Nanobody mutations against an antibiotic biosynthesis monooxygenase

The target, an antibiotic biosynthesis monooxygenase from Campylobacterales: MEITKKVVFIAKDDCVQELKDLLITMVAASRAEAGCSLYNIYQLTEKPTEFTVLETWENADFLKAHGQSDHYNHYKANFEQYTADKYKDDMTILA

The starting nanobody: DVQLVESGGGLVQPGGSLRLSCAASESIAGIELLAWYRQGPGEQRELVAVITRSDVKYYADSVKGRFTISRDNAKNMVYLLMSNLRPEDTAVYYCNRDGEPPWGQGTQVTVSS

Predicted structure:
Amino acid sequence: MEITKKVVFIAKDDCVQELKDLLITMVAASRAEAGCSLYNIYQLTEKPTEFTVLETWENADFLKAHGQSDHYNHYKANFEQYTADKYKDDMTILA
Amino acid sequence: DVQLVESGGGLVQPGGSLRLSCAASESIAGIELLAWYRQGPGEQRELVAVITRSDVKYYADSVKGRFTISRDNAKNMVYLLMSNLRPEDTAVYYCNRDGEPPWGQGTQVTVSS
């Protein structure tokens, strides 16, 4: 069963560019993974400290493999220094 | 639509060096993500290197320390400098802006004695 997630990041005021760069490097690597059918990052136009990642994985095994990847480990080791807050939601694609 | 054309591939011996070039059809200065990928015989396309608009770089572990991605916004070029090449680096190399179609024809790199 496909898994769709929204992950919202709120950057620390002084770290907007650093968080942006970190998240952007995830896009190229994640899209190359088997089972990744969507991986997009958005920055809110009127709240530039806020980023949204939308990602869809073909099944839970591919999502698990993503969480074990080198690029995920790199992101995981670095994002907290730039991030004031983070939320995630599971979603169902309707159309 | 930005078109990206790869060049600079060839046959090199193990331990050799090669610089790949990617010519863009229009300005790359505002592009947030530029990357090199490669696809070896019978393999899936894999990420090699990423460069962001602010010149932050990320490399696959298999090439870290040996490859350098760079860009020249004035010339609308992206480069991949490959050093200490190994037979396992043999692949078609692709330049792409975000890992999505369309893909160019790529440039073949062959590392063989």

Every structure and outcome here is computed, and none is measured in an assay.

1. In the starting design, which serves as the current lead, binder S54 in CDR2 hydrogen-bonds to target D21. How does S54V change binding? Prediction: It erodes binding sharply, and the lead stands. The variant cannot be placed reliably on the target. Valine has no hydroxyl to offer the aspartate, so the missing hydrogen bond is a plausible cause.

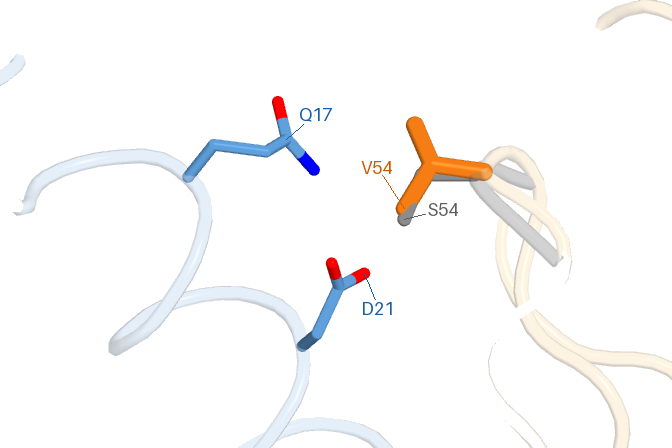
S54V laid onto the lead's pose near target Q17 and D21, with the old side chain gray, the new one orange and target residues blue. Throughout, dashed lines are the polar contacts of just the one model drawn; the text goes by what most predictions agree on, which may be fewer bonds.

2. Binder Y58 in CDR2 lies against target T25, H71 and H74 and hydrogen-bonds to the H71 backbone, while binder D98 in CDR3 forms a salt bridge and a backbone hydrogen bond with target R31. Is Y58W+D98L affinity-enhancing, affinity-reducing or affinity-neutral? Prediction: Affinity-reducing, so neither mutation is kept. Tryptophan touches only H71, leucine retains only the backbone bond, and binder L33 loses target V27. The larger ring may fit poorly, though its effect is not isolated.

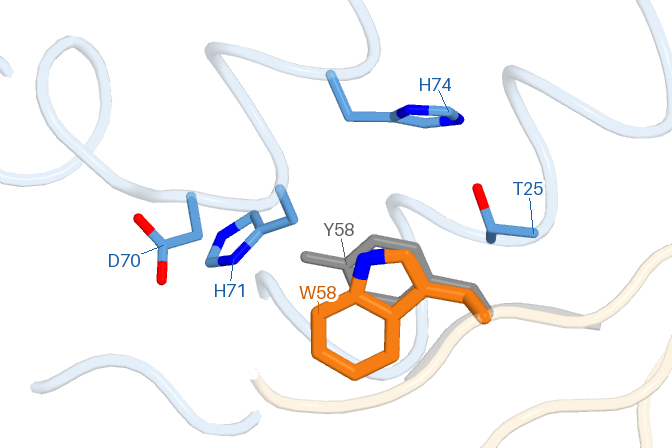
Y58W with target T25, D70, H71 and H74.

3. Binder L33 in CDR1 covers target I24, V27 and A28, and binder S54 bonds to target D21. Does L33V+S54F improve binding? Prediction: No, it is a regression, and the lead is unchanged. The shorter valine reaches only I24, and phenylalanine rests on target Q17 without bonding to D21. Either loss could contribute.

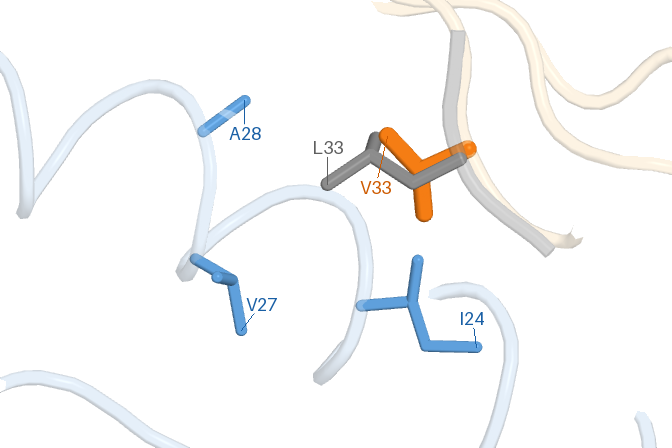
L33V with target I24, V27 and A28.

4. What does L33K+S54T do to binding, given that binder L33 sits on target I24, V27 and A28 and binder S54 bonds to target D21? Prediction: It erodes binding severely and is discarded. No dependable pose emerges. A charged lysine on a nonpolar patch is a likely problem, although threonine's extra methyl group may also interfere.

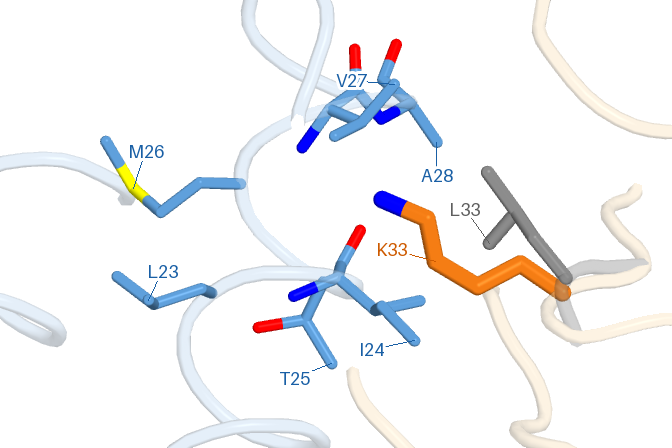
L33K laid onto the lead's pose near target L23, I24, T25, M26, V27 and A28.

5. In CDR1, binder E32 forms a salt bridge with target K20 and touches target I24, part of the patch under binder L33. How should E32F+L33Q be categorised? Prediction: Strongly affinity-reducing, so the lead stays. The binder's position on the target becomes uncertain. Removing a charge pair while putting a polar amide on the nonpolar patch may weaken two neighbouring footholds at once.

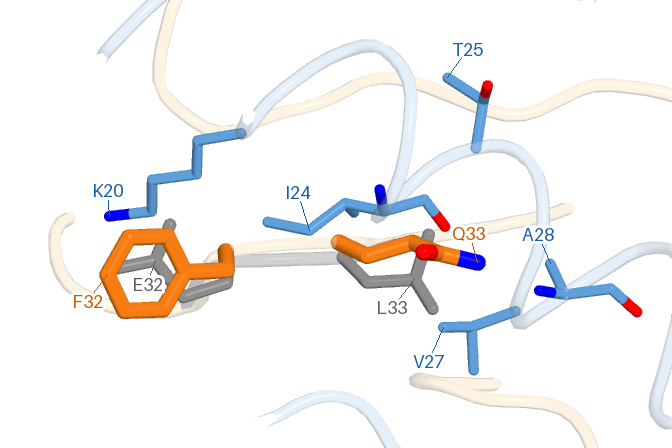
E32F+L33Q laid onto the lead's pose near target K20, I24, T25, V27 and A28.

6. In CDR2, binder T52 hydrogen-bonds to target D21 and touches target I24, and binder V56 also leans on D21. Is T52I+V56T an improvement in binding? Prediction: No, a regression, and it is dropped. Isoleucine keeps the packing while the new threonine takes over the hydrogen bond. However, binder E32 loses target K20 and sits near the like charge of D21, and binder V50 loses target T25. Moving the hydroxyl along the loop may unsettle the surrounding fit.

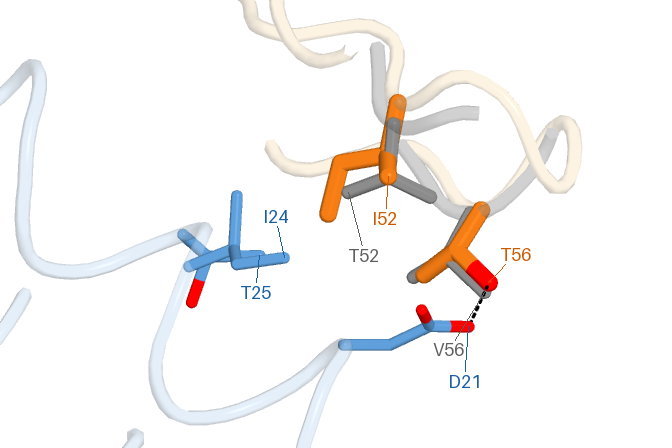
T52I+V56T with target D21, I24 and T25.

7. Binder A35 in CDR1 only grazes target A28, whereas binder Y58 engages target T25, H71 and H74. How does A35R+Y58F affect binding? Prediction: It erodes binding greatly, and the lead holds. There is no trustworthy pose to inspect. Arginine may be too large for alanine's space, and phenylalanine lacks the hydroxyl for bonding to the H71 backbone.

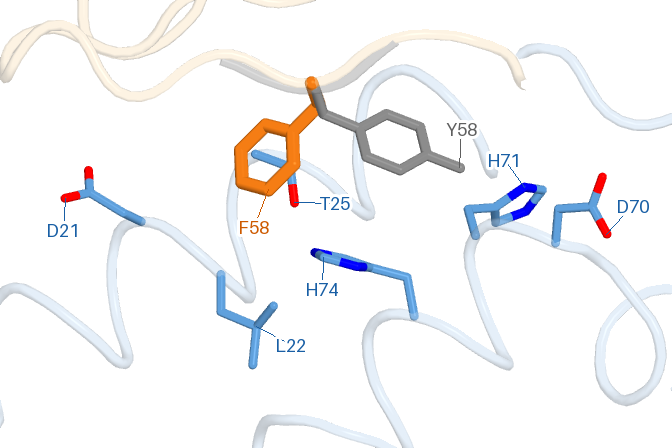
Y58F laid onto the lead's pose near target D21, L22, T25, D70, H71 and H74.

8. Binder G99 in CDR3 makes only glancing contact with target R31. Is G99A affinity-enhancing, affinity-reducing or affinity-neutral? Prediction: Roughly affinity-neutral, so the current lead remains. Alanine does settle against the arginine, but this small added contact seems insufficient to matter alone.

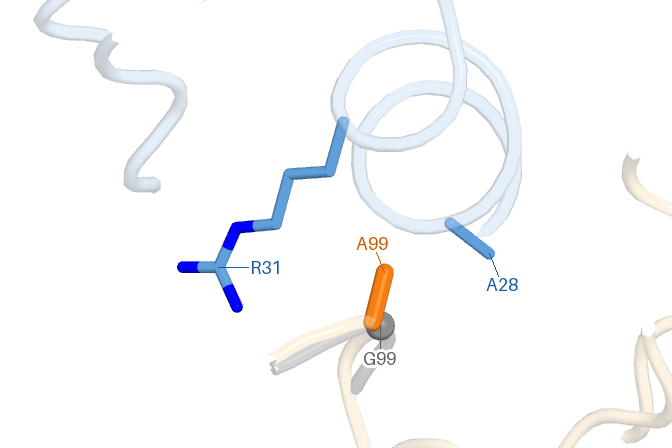
G99A with target A28 and R31.

9. Binder I31 in CDR1 has no consistent contact with the target, and binder G99 just brushes target R31. Does I31L+G99A represent an improvement in binding? Prediction: Yes, an improvement, and it becomes the current lead. Alanine meets the arginine, binder V50 gains target A28, and binder L33 loses target V27. Since G99A alone changes little, I31L appears to matter, by itself or in combination. The new leucine still makes no lasting target contact, so it may act indirectly through the shape of the loop.

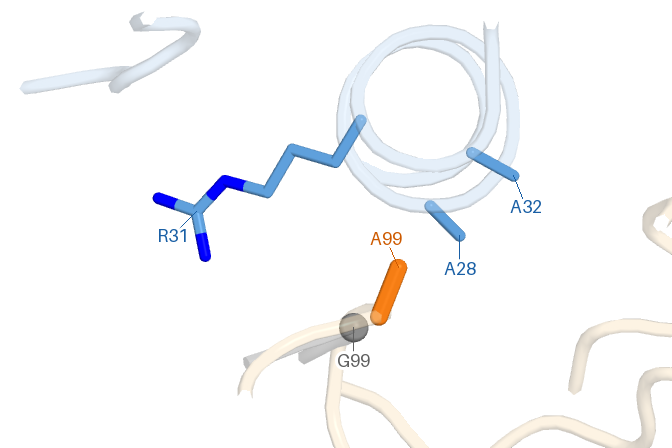
G99A with target A28, R31 and A32.

10. Binder Y58 spans target T25, H71 and H74, and binder D98 pairs with the charge of target R31. How does Y58S+D98Q change binding? Prediction: It erodes binding and is not carried forward. Serine reaches only T25, and glutamine makes a backbone hydrogen bond to R31 in place of the salt bridge. Losing the ring's contact with both histidines is a likely contributor.

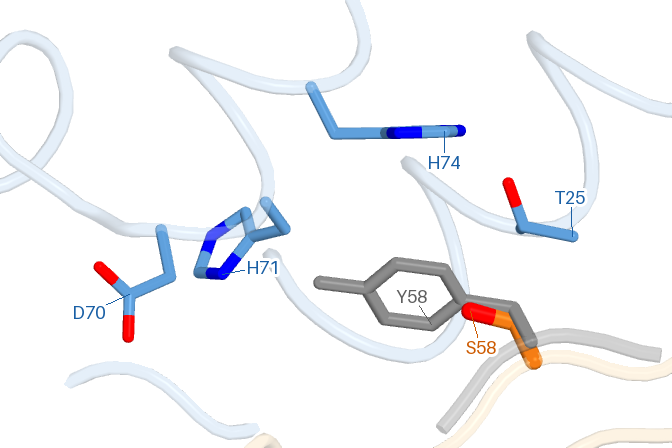
Y58S with target T25, D70, H71 and H74.

11. Binder T52 fits against target D21 and I24, hydrogen-bonding to the aspartate. Which way does T52R move affinity, if at all? Prediction: It is strongly affinity-reducing, and threonine stays. The variant finds no convincing pose. Although arginine could in principle pair with an aspartate, it is probably too long for this closely packed position.

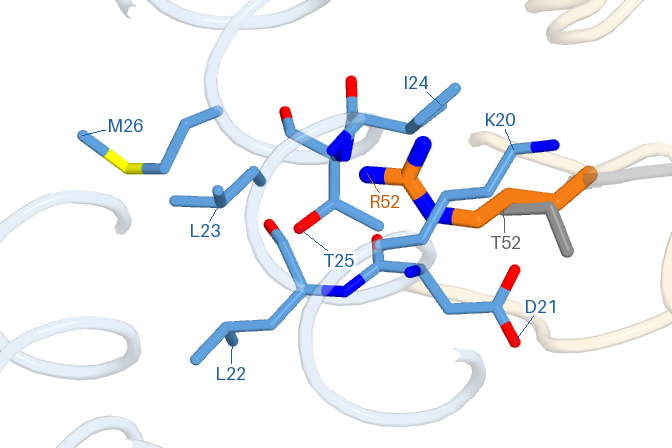
T52R laid onto the lead's pose near target residues K20 through M26.

12. Binder E100 in CDR3 lies along target R31 and forms a salt bridge with it. Does E100L improve binding? Prediction: Yes, and it joins I31L+G99A in the current lead. Leucine keeps the packing without the salt bridge, and binder Y58 regains its hydrogen bond to the backbone of target H71. Arginine has a hydrocarbon stem as well as a charged tip, and covering it may be worth more here than a charge pair that competes with water.

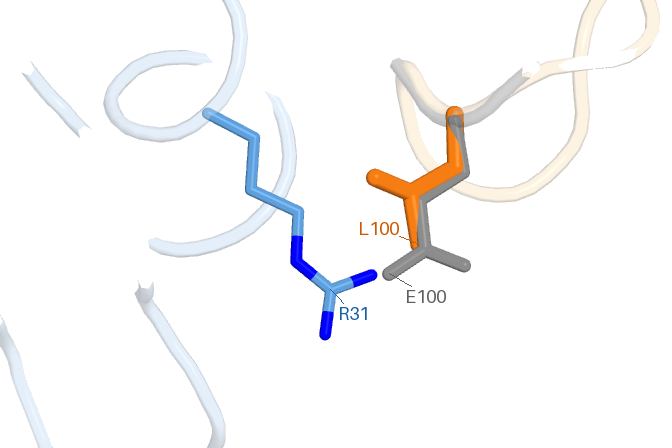
E100L with target R31.

13. Binder Y58 contacts target T25, H71 and H74 and bonds to the H71 backbone, while binder A99 rests on target R31. What is the effect of Y58F+A99L on binding? Prediction: It erodes binding sharply, so both mutations are dropped. Phenylalanine keeps the ring contacts but not the hydrogen bond. The new leucine touches target R31 and A32, while binder L100 loses R31 and binder V50 loses target A28. The missing hydroxyl, crowding in CDR3 or both could be responsible.

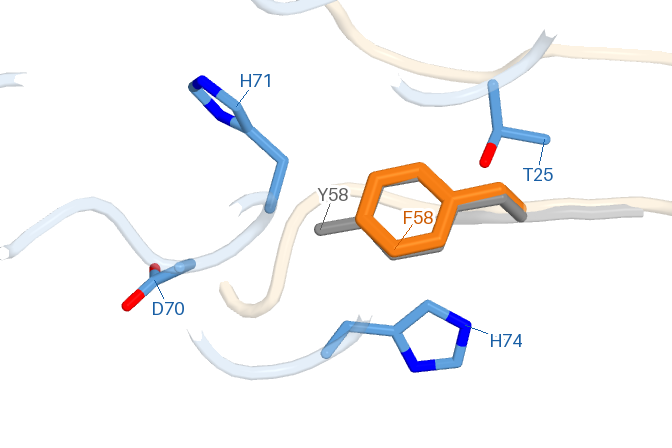
Y58F with target T25, D70, H71 and H74.

14. How should Y58P be categorised, when it replaces the binder tyrosine that covers target T25, H71 and H74 and bonds to the H71 backbone? Prediction: Strongly affinity-reducing, and tyrosine is retained. Proline touches only T25. Binder Q44, V50 and T52 also lose contact with target A34, A28 and I24, respectively. Besides removing the aromatic ring, proline may distort the backbone, which would account for the wider losses.

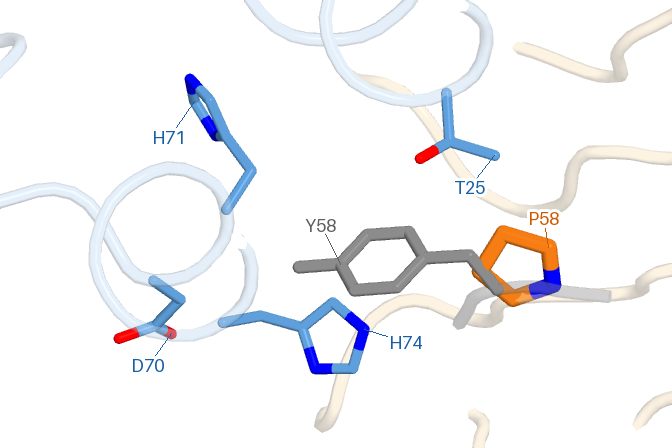
Y58P with target T25, D70, H71 and H74.

15. Binder L100 lies against target R31. Is L100D an improvement in binding? Prediction: No, a regression, so leucine stays. Aspartate scarcely reaches the arginine despite its opposite charge. Both acidic residues fare worse than leucine here, suggesting that nonpolar packing counts for more than charge at this position.

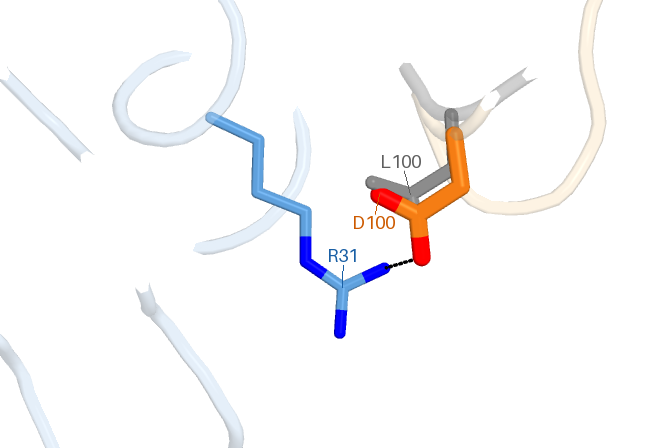
L100D with target R31.

16. In the current lead, binder S54 touches target Q17 and hydrogen-bonds to target D21. How does S54D alter binding? Prediction: It erodes binding severely, and serine is kept. Aspartate touches and hydrogen-bonds to Q17 but brings a negative charge close to D21, and binder Y58 loses its bond to the backbone of target H71. Trading the D21 hydrogen bond for repulsion probably outweighs the new bond.

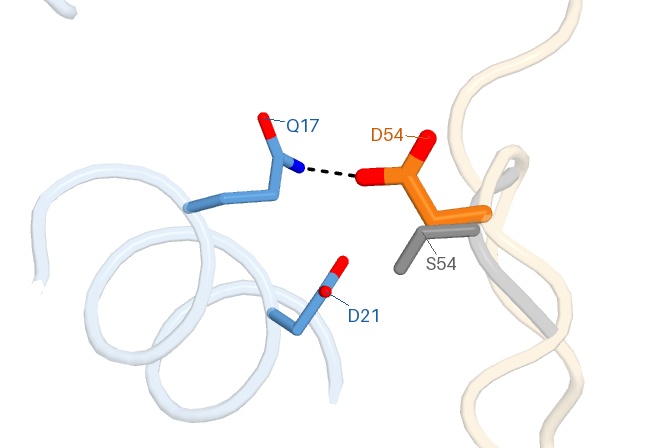
S54D with target Q17 and D21.

17. Binder L33 now contacts target I24 and A28, and binder D98 holds target R31 through a backbone hydrogen bond. Is L33I+D98G affinity-enhancing, affinity-reducing or affinity-neutral? Prediction: Affinity-enhancing, and both mutations enter the current lead. Isoleucine sits on target I24 and V27, and glycine preserves the backbone bond, which needs no side chain. Isoleucine's shape may suit the nonpolar patch, or glycine may let CDR3 settle more easily, but neither can be credited separately.

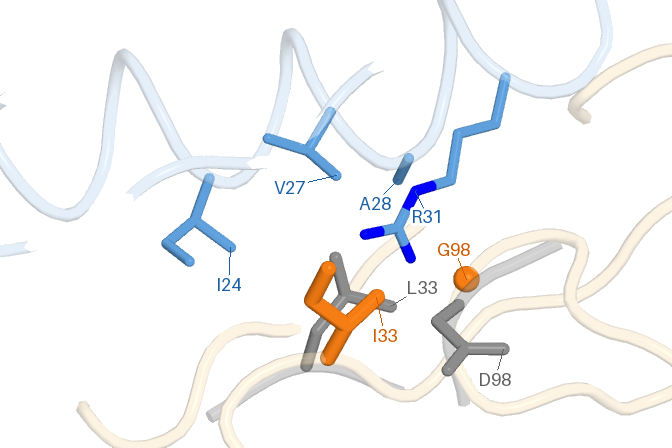
L33I+D98G with target I24, V27, A28 and R31.

18. Binder S54 bonds to target D21, and binder L100 covers target R31. Does S54N+L100G improve binding? Prediction: No, it is a large regression, and the lead stands. Asparagine keeps the D21 bond and touches target Q17, but glycine makes no stable contact. Binder A99 also loses R31, and binder Q44 in the framework loses its hold on target A32 and A34. This suggests loosening around CDR3, though a cost from S54N cannot be excluded.

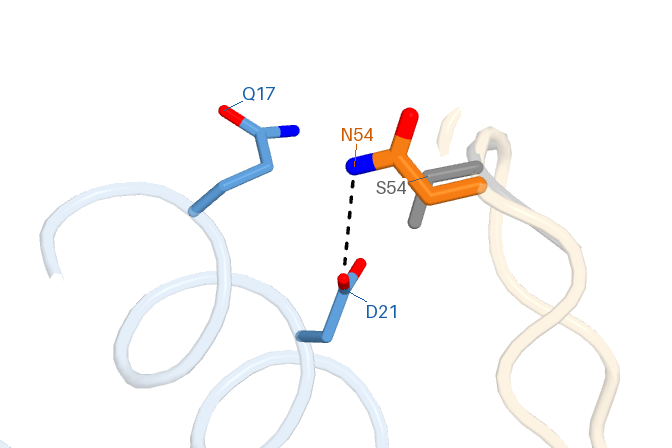
S54N with target Q17 and D21.

The best design overall carries I31L+L33I+D98G+G99A+E100L. It is predicted to bind far better than the starting nanobody, and its interface is modelled with confidence.

Its sequence: DVQLVESGGGLVQPGGSLRLSCAASESIAGLEILAWYRQGPGEQRELVAVITRSDVKYYADSVKGRFTISRDNAKNMVYLLMSNLRPEDTAVYYCNRGALPPWGQGTQVTVSS

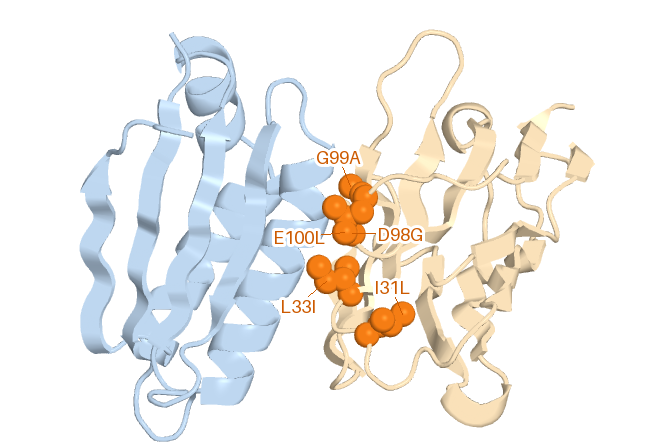
The whole final complex, with the target pale blue, the binder pale orange and the side chains that differ from the start as orange spheres.

The predictions favor a binder that follows the target's helical surface from K20 to A32 and also reaches target H71 and H74. Around target D21, they favor the small hydroxyl side chains of binder T52 and S54, with binder V56 alongside and binder E32 pairing with target K20. Target I24 and V27 suit a nonpolar residue at binder position 33, isoleucine in the best design. At binder position 58, tyrosine offers a ring for target T25, H71 and H74, plus a hydroxyl that bonds to the H71 backbone in some models. Every variant replacing it fares worse, although only proline is tested alone.

Around target R31, the predictions favor a backbone hydrogen bond and nonpolar packing, supplied by binder G98, A99 and L100. Binder L31 may help indirectly. Binder Y37, Q44, L47 and V50 add contacts from target T25 to A34, though no variant tests them.

The predictions argue against a negative charge at binder position 54, a long side chain at 52, proline at 58 and an acidic residue at 100, as well as removing the hydroxyls that meet target D21. Less certainly, because the evidence comes from paired mutations, they disfavor polar or charged residues at binder position 33, extra bulk at 35 or 99, and glycine at 100.